# Mutating a minibinder against a bacterial DNA primase/polymerase bifunctional N-terminal domain-containing protein

Target sequence: MDKKAWLDELYYKLGKQQYDFRVCGLKKQSDGEVISTRWRKYSEVCFPLEPWESKRIDWINNREVLPCEIVIDLEEKEGIGEIVERLRGWGVKFYIFETGSRGYHIHIFFKRTLNSHEKLKIIRTLGADEQKAHDGSLIALENTPHWKTGKIKEEIKWIYPINQ

Starting binder, 86 residues: MSKYEEAISDFLLPVFILAAQYYPDSELTKKLLELADKVKKGGSDEPLPEKLVSLFAKLNDLGKNEKKAAKNILKTYEKARKLKKQ

The two are predicted to dock like this:
């Protein structure tokens, strides 16, 4: 799925529809410093784009975490199998991405906004890092080259290891 | 006792998560979260609450995948209750 299609999916279909989430571009300068573009709303940069205008969003490589979304950020592979098997056992729908840097993101979308208490309770029950519970946190944009490595953040099929 | 309470809390949280993911009724999901906290704190041996029965009915109306989710939730609940008897 290309970048425009995924941004539209986030806006129209995933979780609470039409939350006007912000996006930005991160860039590493020649001196190693990381700078960010100004944050722009999805509606400001994606409305309306004709198919031939796709280059106008090439600069976007990060997005805000949605209010109807939980992102579990796993910098190491430790513990991911336990989280995945809990979600599968519960019948929860989720997406797993290899981040393009180190580790994985697990994205869970909801049909409503969750407050901080609800998000924190879910994250704690899954045994995950609480740092990405906040609305408005930046994450690397899916299906997009990582600003640091150039490797695409790609959805993967997690094959559960046989055991413990 | 704390293992039993954790098992029941762990059962009620998946119910909350599924309700929040598929059903936008914030009042139902709020009450499910409150129940999970109450069970964890009190060690309750309460029967399946009316709100869970209502949730299961609504999940069964939504389709086959939701029915499978409801069955998995109920199995987890029954397993957790058996831990209390041990």
């Amino acid at each position: 799925m290309d970048k425009k299609a995924w941004l539209d999916e986030l806006y129209y279909k995933l979780g609470k529809q039409q939350y006007d989430f912000r996006v930005c571009g991160l860039k590493k300068q020649s001196d190693g410093e990381v700078i960010s573009t100004r944050w722009r709303k999805y509606s400001e940069v994606c409305f309306p784009l004709e198919p031939w205008e796709s280059k106008r969003i090439d600069w976007i490589n990060n997005r805000e975490v949605l209010p109807c979304e939980i992102v579990i950020d796993l910098e190491e592979k430790e513990g991911i199998g336990e989280i995945v098997e809990r979600l599968r056992g519960w019948g929860v729908k989720f997406y797993i991405f290899e981040t393009g840097s180190r580790g994985y993101h697990i994205h869970i979308f909801f049909k409503r906004t969750l407050n901080s208490h609800e998000k924190l309770k879910i994250i704690r029950t899954l045994g995950a890092d609480e740092q990405k519970a906040h609305d408005g946190s930046l994450i690397a944009l899916e299906n997009t080259p990582h600003w640091k490595t150039g490797k695409i953040k790609e959805e993967i099929k997690w094959i559960y290891p046989i055991n413990q | 006792m704390s293992k039993y309470e954790e098992a029941i809390s762990d059962f009620l949280l998946p119910v909350f998560i599924l309700a929040a993911q598929y059903y936008p009724d914030s009042e139902l999901t709020k009450k499910l979260l409150e129940l999970a906290d109450k069970v964890k704190k009190g060690g309750s041996d309460e029967p399946l609450p009316e709100k869970l029965v209502s949730l299961f009915a609504k999940l069964n109306d939504l389709g086959k995948n939701e029915k499978k989710a409801a069955k998995n939730i109920l199995k987890t609940y029954e397993k957790a209750r058996k831990l209390k008897k041990q």

All structures and binding effects described here were computed, and would need confirming by experiment.

## Design 1: Q21->F

With Q21->F, the binder was predicted to hold the target less firmly. In the parent sequence, Q21 on the binder's first helix hydrogen-bonded to the backbone of target K93 and F109 and also packed against K93. A phenyl ring cannot make those bonds, which probably explains the loss, although the mutant could not be placed reliably on the target. The mutation was dropped.

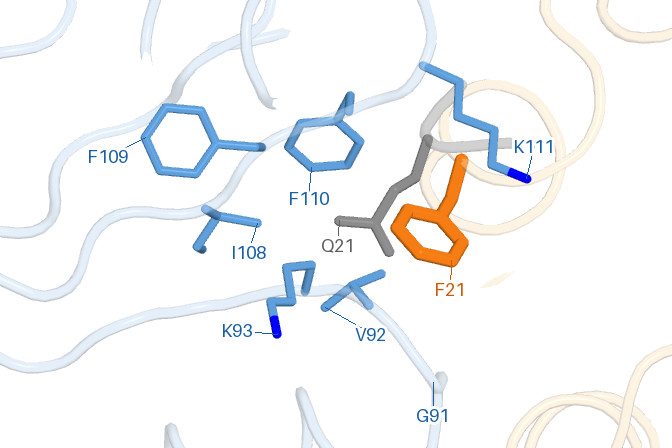
Q21->F near target K93, F109 and F110, with the old side chain in gray, the new one in orange and target residues in blue. These views use one predicted model apiece and draw its polar contacts as dashes; the text counts only contacts that most of the models share.

## Design 2: Q21->E and D37->N

The predicted affinity conferred by Q21->E and D37->N trailed that of the parent sequence. Glutamate keeps the shape of glutamine but lacks the amide NH2 that can donate to a backbone carbonyl. On the binder's second helix, D37 had formed a salt bridge with target K121, which needs a charge that asparagine lacks. Either change could have hurt, and with the binding mode uncertain I could not separate them. Neither was kept.

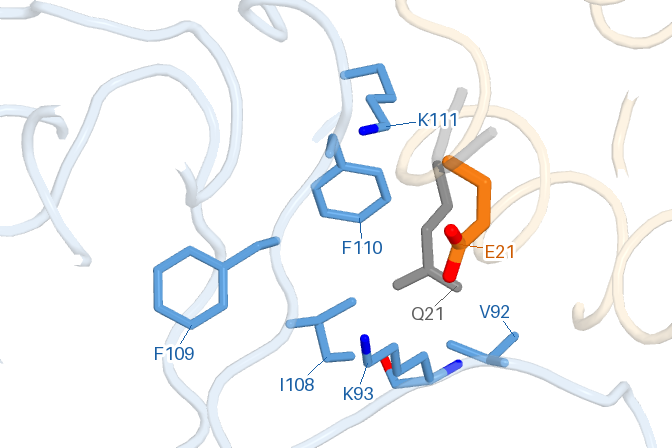
Q21->E, with the variant laid onto the earlier design's pose, beside target K93, F109 and F110.

## Design 3: A20->L and P24->E

Set against the parent sequence, the pair A20->L and P24->E came out far ahead in predicted binding. A20, on the first helix, had packed against target F110 and made a backbone-to-backbone hydrogen bond with K111. Leucine preserved both and reached on to target R112 and L114. In the binder's following loop, P24 had only grazed target K111 and R112, whereas glutamate packed against K16 and K111 and formed a salt bridge with K16. Binder L33 and D37 also picked up target H117.

Fuller nonpolar packing and an acid beside lysines both made chemical sense, but their shares of the gain were unresolved. This design became the parent sequence.

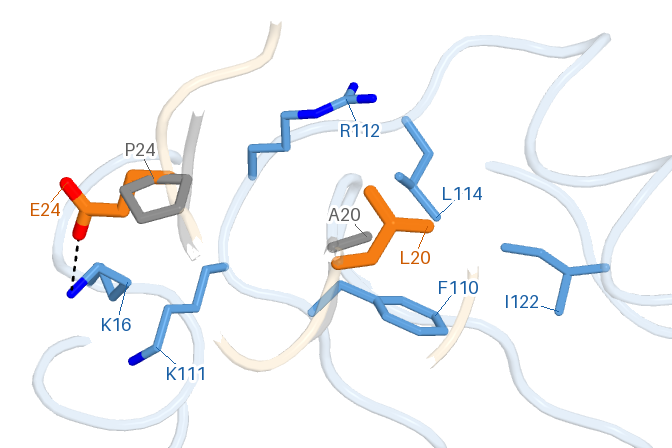
A20->L and P24->E among target K16, F110, K111, R112 and L114.

## Design 4: F16->I and L20->F

Introducing F16->I and L20->F sharply lowered predicted binding. The ring of F16, on the first helix, had lain against target E118 and I122, and the shorter, branched isoleucine found no lasting contact. F20 kept the leucine's contacts and added target E118, but packing was lost elsewhere: binder L13 on target K121, I17 on F110 and S26 on R112. The pair may have removed bulk where it was useful and added it where it disturbed the fit. Both were discarded.

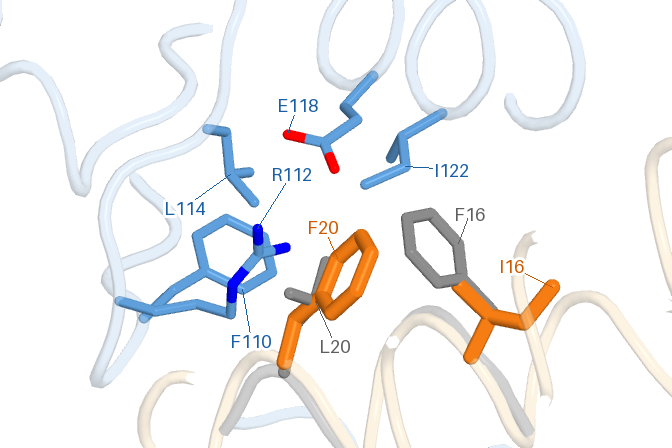
F16->I and L20->F with target F110, R112, L114, E118 and I122.

## Design 5: L13->M

For L13->M, predicted binding moved in neither direction to any clear degree. Leucine and methionine both packed from the first helix against target K121 and T125. Either nonpolar side chain seemed adequate to cover the lysine's aliphatic stem and the threonine. The parent sequence stayed as it was.

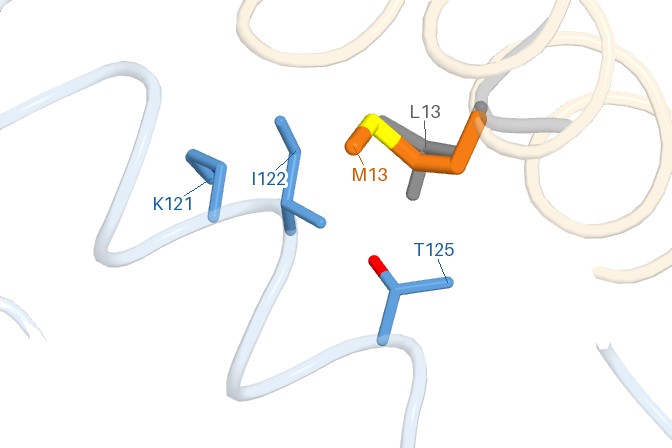
L13->M beside target K121, I122 and T125.

## Design 6: L13->M and I17->F

When L13->M and I17->F went into the binder together, predicted affinity rose. M13 again matched the leucine's contacts. One helical turn along, I17 had sat in a largely hydrophobic patch formed by target W90, V92, F110, I122 and T125. Phenylalanine gave up F110 but held the rest and reached L126.

Since L13->M alone had been neutral, the gain most likely came from the larger ring filling this patch. It came despite lost packing of binder F16 on target I122, and of binder L20 and S26 on target R112. Both mutations were carried into the new parent sequence.

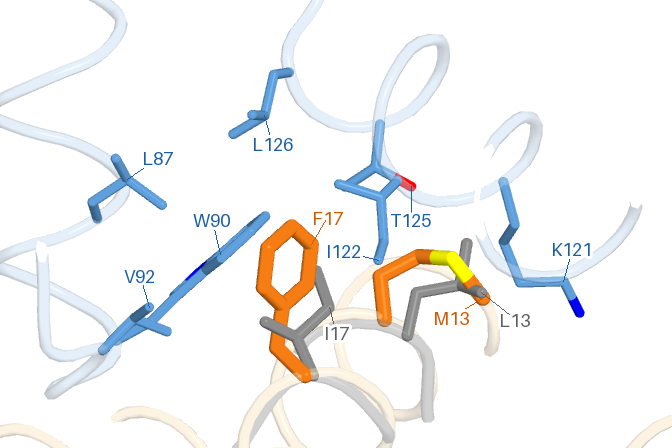
I17->F and L13->M with target W90, V92, K121, I122, T125 and L126.

## Design 7: E24->Y and A69->N

With E24->Y and A69->N, the modelled binder held the target much less firmly. Tyrosine removed the charge behind the loop's salt bridge to target K16. A69, on the binder's fourth helix, had packed against target W90, where a larger, polar asparagine might fit poorly. These remained inferences, because no dependable arrangement of the complex emerged. Neither mutation was retained.

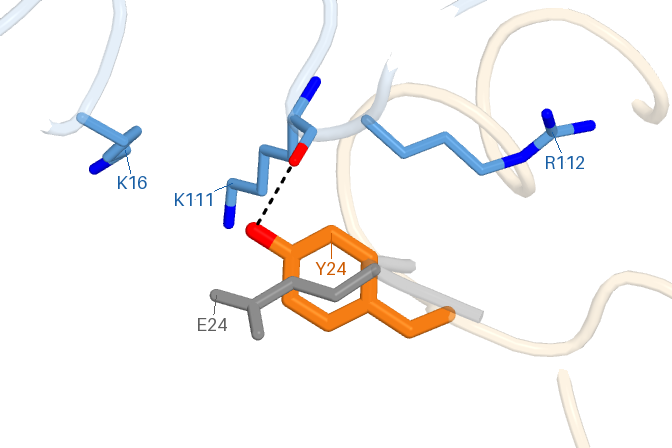
E24->Y near target K16, K111 and R112.

## Design 8: Q21->N and Y22->H

The computed affinity with Q21->N and Y22->H fell far short of the parent sequence's. Asparagine keeps the amide but is a methylene shorter, perhaps too short to reach the backbone of target K93 and F109. Binder Y22 had only brushed target K93 and K111, though it could have mattered to the binder's own fold. The mutant's position on the target was uncertain, and the pair was set aside.

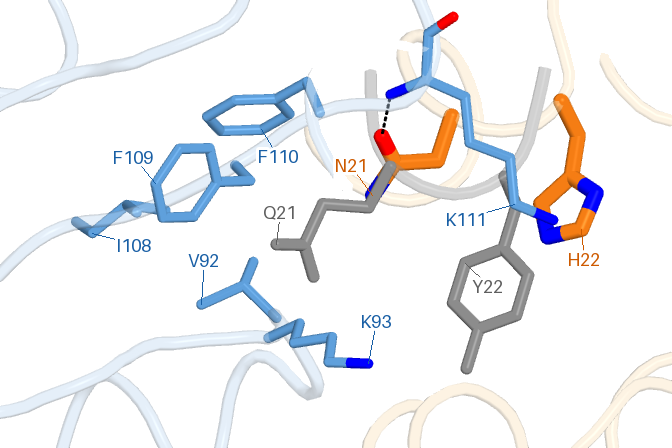
Q21->N and Y22->H near target K93, F109, F110 and K111.

## Design 9: F16->H and Y23->F

The substitutions F16->H and Y23->F were predicted to underperform the parent sequence by a wide margin. F16 had been packing against target E118 and K121, and the smaller, more polar histidine made no persistent contact. Binder position 23, in the loop, skimmed target K111 with either ring. New packing of binder L18 on target G91 and of Q21 on V92 did not compensate. As in design 4, I suspected the missing phenyl ring at 16, though it was never changed alone. The parent sequence was kept.

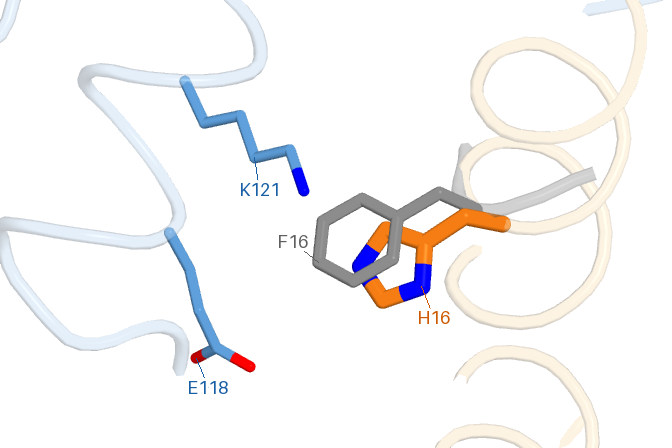
F16->H beside target E118 and K121.

## Design 10: Q21->L and Y22->Q

Introducing Q21->L and Y22->Q greatly reduced predicted binding. Leucine offers nonpolar surface for target K93 and F110, which Q21 had packed against, but nothing to hydrogen-bond with the backbone. The aromatic ring at binder position 22 was removed too. Again the complex had no trustworthy geometry, consistent with a need for both glutamine's length and its amide at 21. These mutations were dropped.

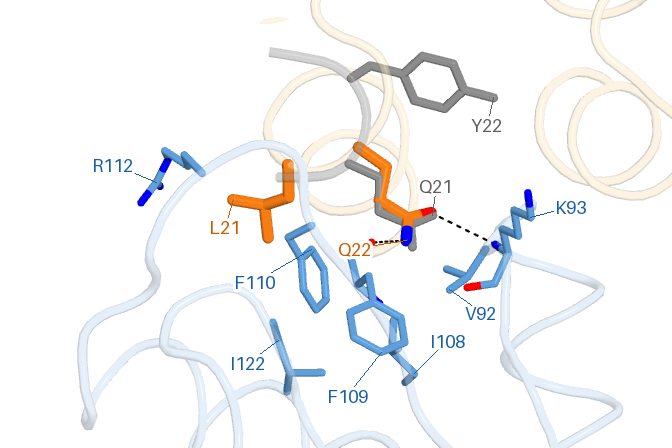
Q21->L and Y22->Q near target V92, K93, F109 and F110.

## Design 11: P14->L and S26->Q

For P14->L and S26->Q, the direction of predicted binding was steeply downward. Leucine still packed against target W90, as the first helix's proline had. On the second helix, Q26 packed against target R112, which serine had scarcely reached. Binder F16, F17 and L20 gained target I122, I108 and R112 respectively, while binder A69 lost W90.

The contacts did not readily explain so large a drop. Proline may shape the helix in a way that seats the binder around W90. Neither mutation went forward.

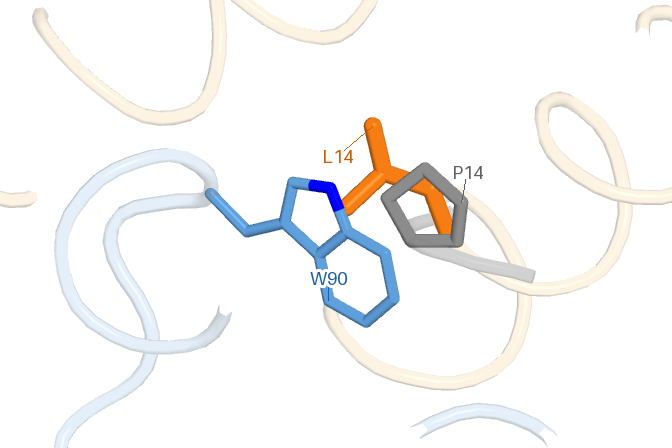
P14->L against target W90.

## Design 12: Y22->I and S26->I

When Y22->I and S26->I were put into the binder, predicted affinity fell a long way. Both original residues had been peripheral, Y22 near target K93 and K111, and S26 near R112. The mutant could not be positioned with any certainty, so contacts offered little explanation. Branched side chains flanking the binder's loop might have disturbed its shape. The parent sequence was unchanged.

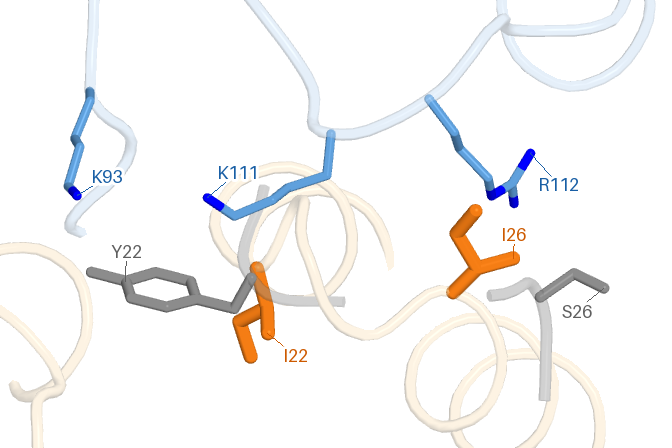
Y22->I and S26->I, with the variant laid onto the earlier design's pose, near target K93, K111 and R112.

## Design 13: F17->M and E24->D

With F17->M and E24->D, the binder was expected to hold the target less firmly. Methionine kept target W90, V92 and I122 and added F110, but lost T125 and L126. The shorter aspartate lost the salt bridge to target K16 and lay only loosely near K111 and R112, suggesting that reach mattered as well as charge. Gains elsewhere, including a salt bridge from binder D37 to target K121, did not make up the difference. Either mutation could have been responsible, and both were left behind.

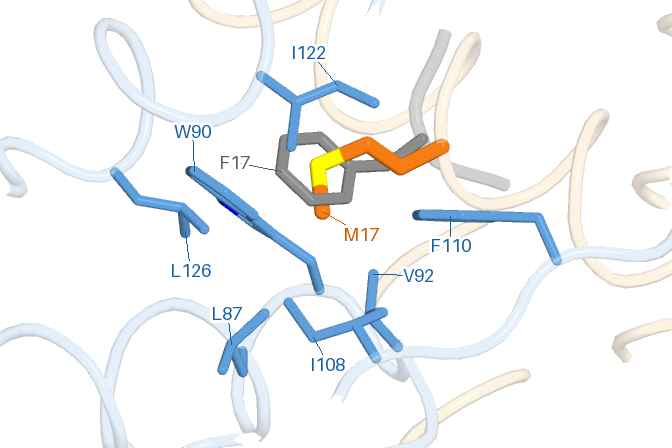
F17->M among target W90, V92, F110, I122 and L126.

## Design 14: T29->S

The predicted affinity conferred by T29->S far exceeded that of the parent sequence. Both hydroxyl side chains hydrogen-bonded from the second helix to target R112, so the visible changes lay elsewhere. Binder F16 regained target I122, and binder L20 and S26 regained R112.

Removing threonine's methyl group may have let the binder settle more snugly around the arginine. Some of these contacts had also returned in designs 11 and 13, however, so they did not fully explain the gain. This design became the parent sequence.

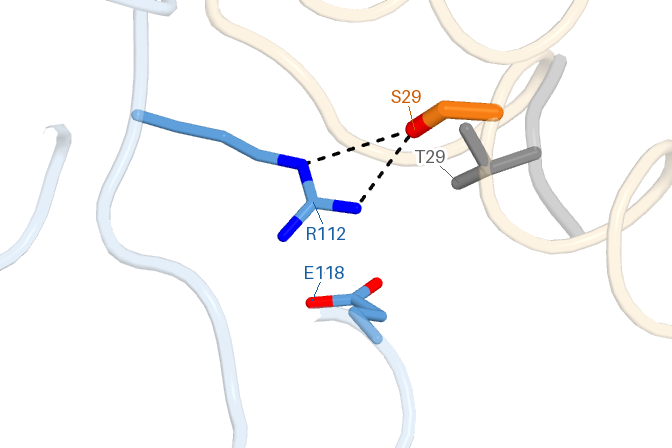
T29->S beside target R112 and E118.

## Design 15: P14->A and Y23->F

Compared with the parent sequence, the combination of P14->A and Y23->F did far worse in predicted binding. A14 still touched target W90, and F23 remained marginal at target K111. However, binder M13 traded target K121 for W90, and binder F17 lost T125 and L126. This suggested that the first helix had shifted against the target's helix. The pair was not kept.

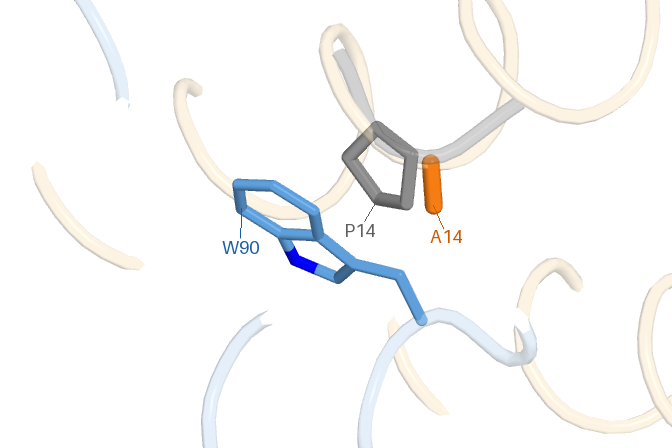
P14->A against target W90.

## Design 16: D25->E

Introducing D25->E markedly lowered predicted binding. D25, in the binder's loop, had made only glancing contact with target R112, and glutamate made no consistent contact at all. That small difference did not account for the result. Aspartate often caps the start of a helix, and glutamate may have supported the adjoining second helix less well. The aspartate stayed.

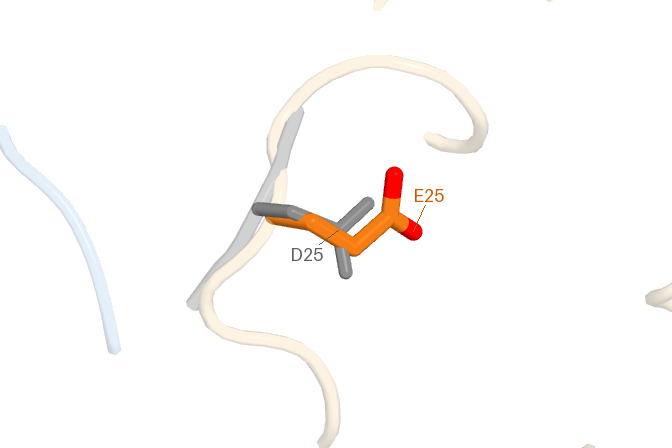
D25->E, with no target residue close enough to be drawn.

## Design 17: P14->A

For P14->A alone, predicted binding went strongly downward. Alanine maintained contact with target W90, and binder Q21 gained V92. But binder F17 lost target T125, L18 lost V92 and L33 lost H117. This mutation was therefore enough to cause a drop like that in design 15. Since leucine had also kept W90 in a design that lost ground, I inferred that proline's effect on helix geometry mattered more than the contact itself. The proline was retained.

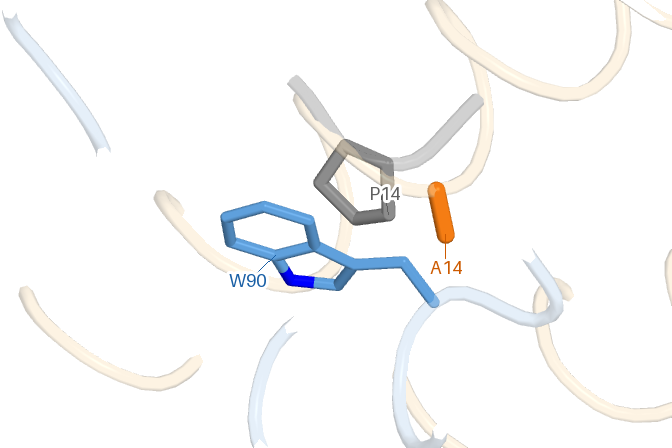
P14->A, made alone, beside target W90.

## The best design and what the target wants

Design 14 was the best overall, carrying L13->M, I17->F, A20->L, P24->E and T29->S. Its modelled interface was confident, and its predicted binding was far stronger than the starting binder's.

Final sequence: MSKYEEAISDFLMPVFFLALQYYEDSELSKKLLELADKVKKGGSDEPLPEKLVSLFAKLNDLGKNEKKAAKNILKTYEKARKLKKQ

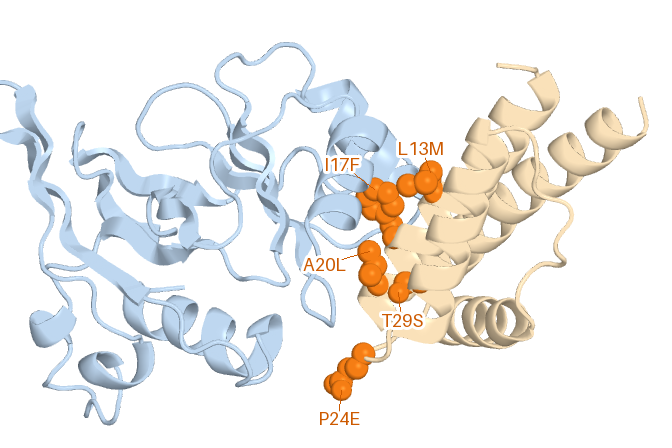
The whole final complex, with the target in pale blue, the binder in pale orange and side chains that differ from the start as orange spheres.

The predictions favored a first helix carrying large nonpolar side chains: F17 in the target patch of W90, V92, F110, I122, T125 and L126, F16 against E118 and I122, and L20 against F110, R112 and L114. Binder position 13 accepted leucine or methionine. Target W90 was further covered by binder P14, A69 and I73.

Around this core, they favored polar groups of the right length. Binder Q21 bonded to the backbone of target K93 and F109, E24 paired with K16, the small S29 bonded to R112, and D37 engaged H117 and K121.

The clearest changes to avoid were replacing binder P14 or Q21 and lengthening D25. Designs that shrank F16 or F17, enlarged L20, or altered Y22, Y23, S26 or E24 also lost predicted affinity, though always with a second mutation present. Even binder residues with little target contact deserved caution, possibly because they held the interface side chains in place.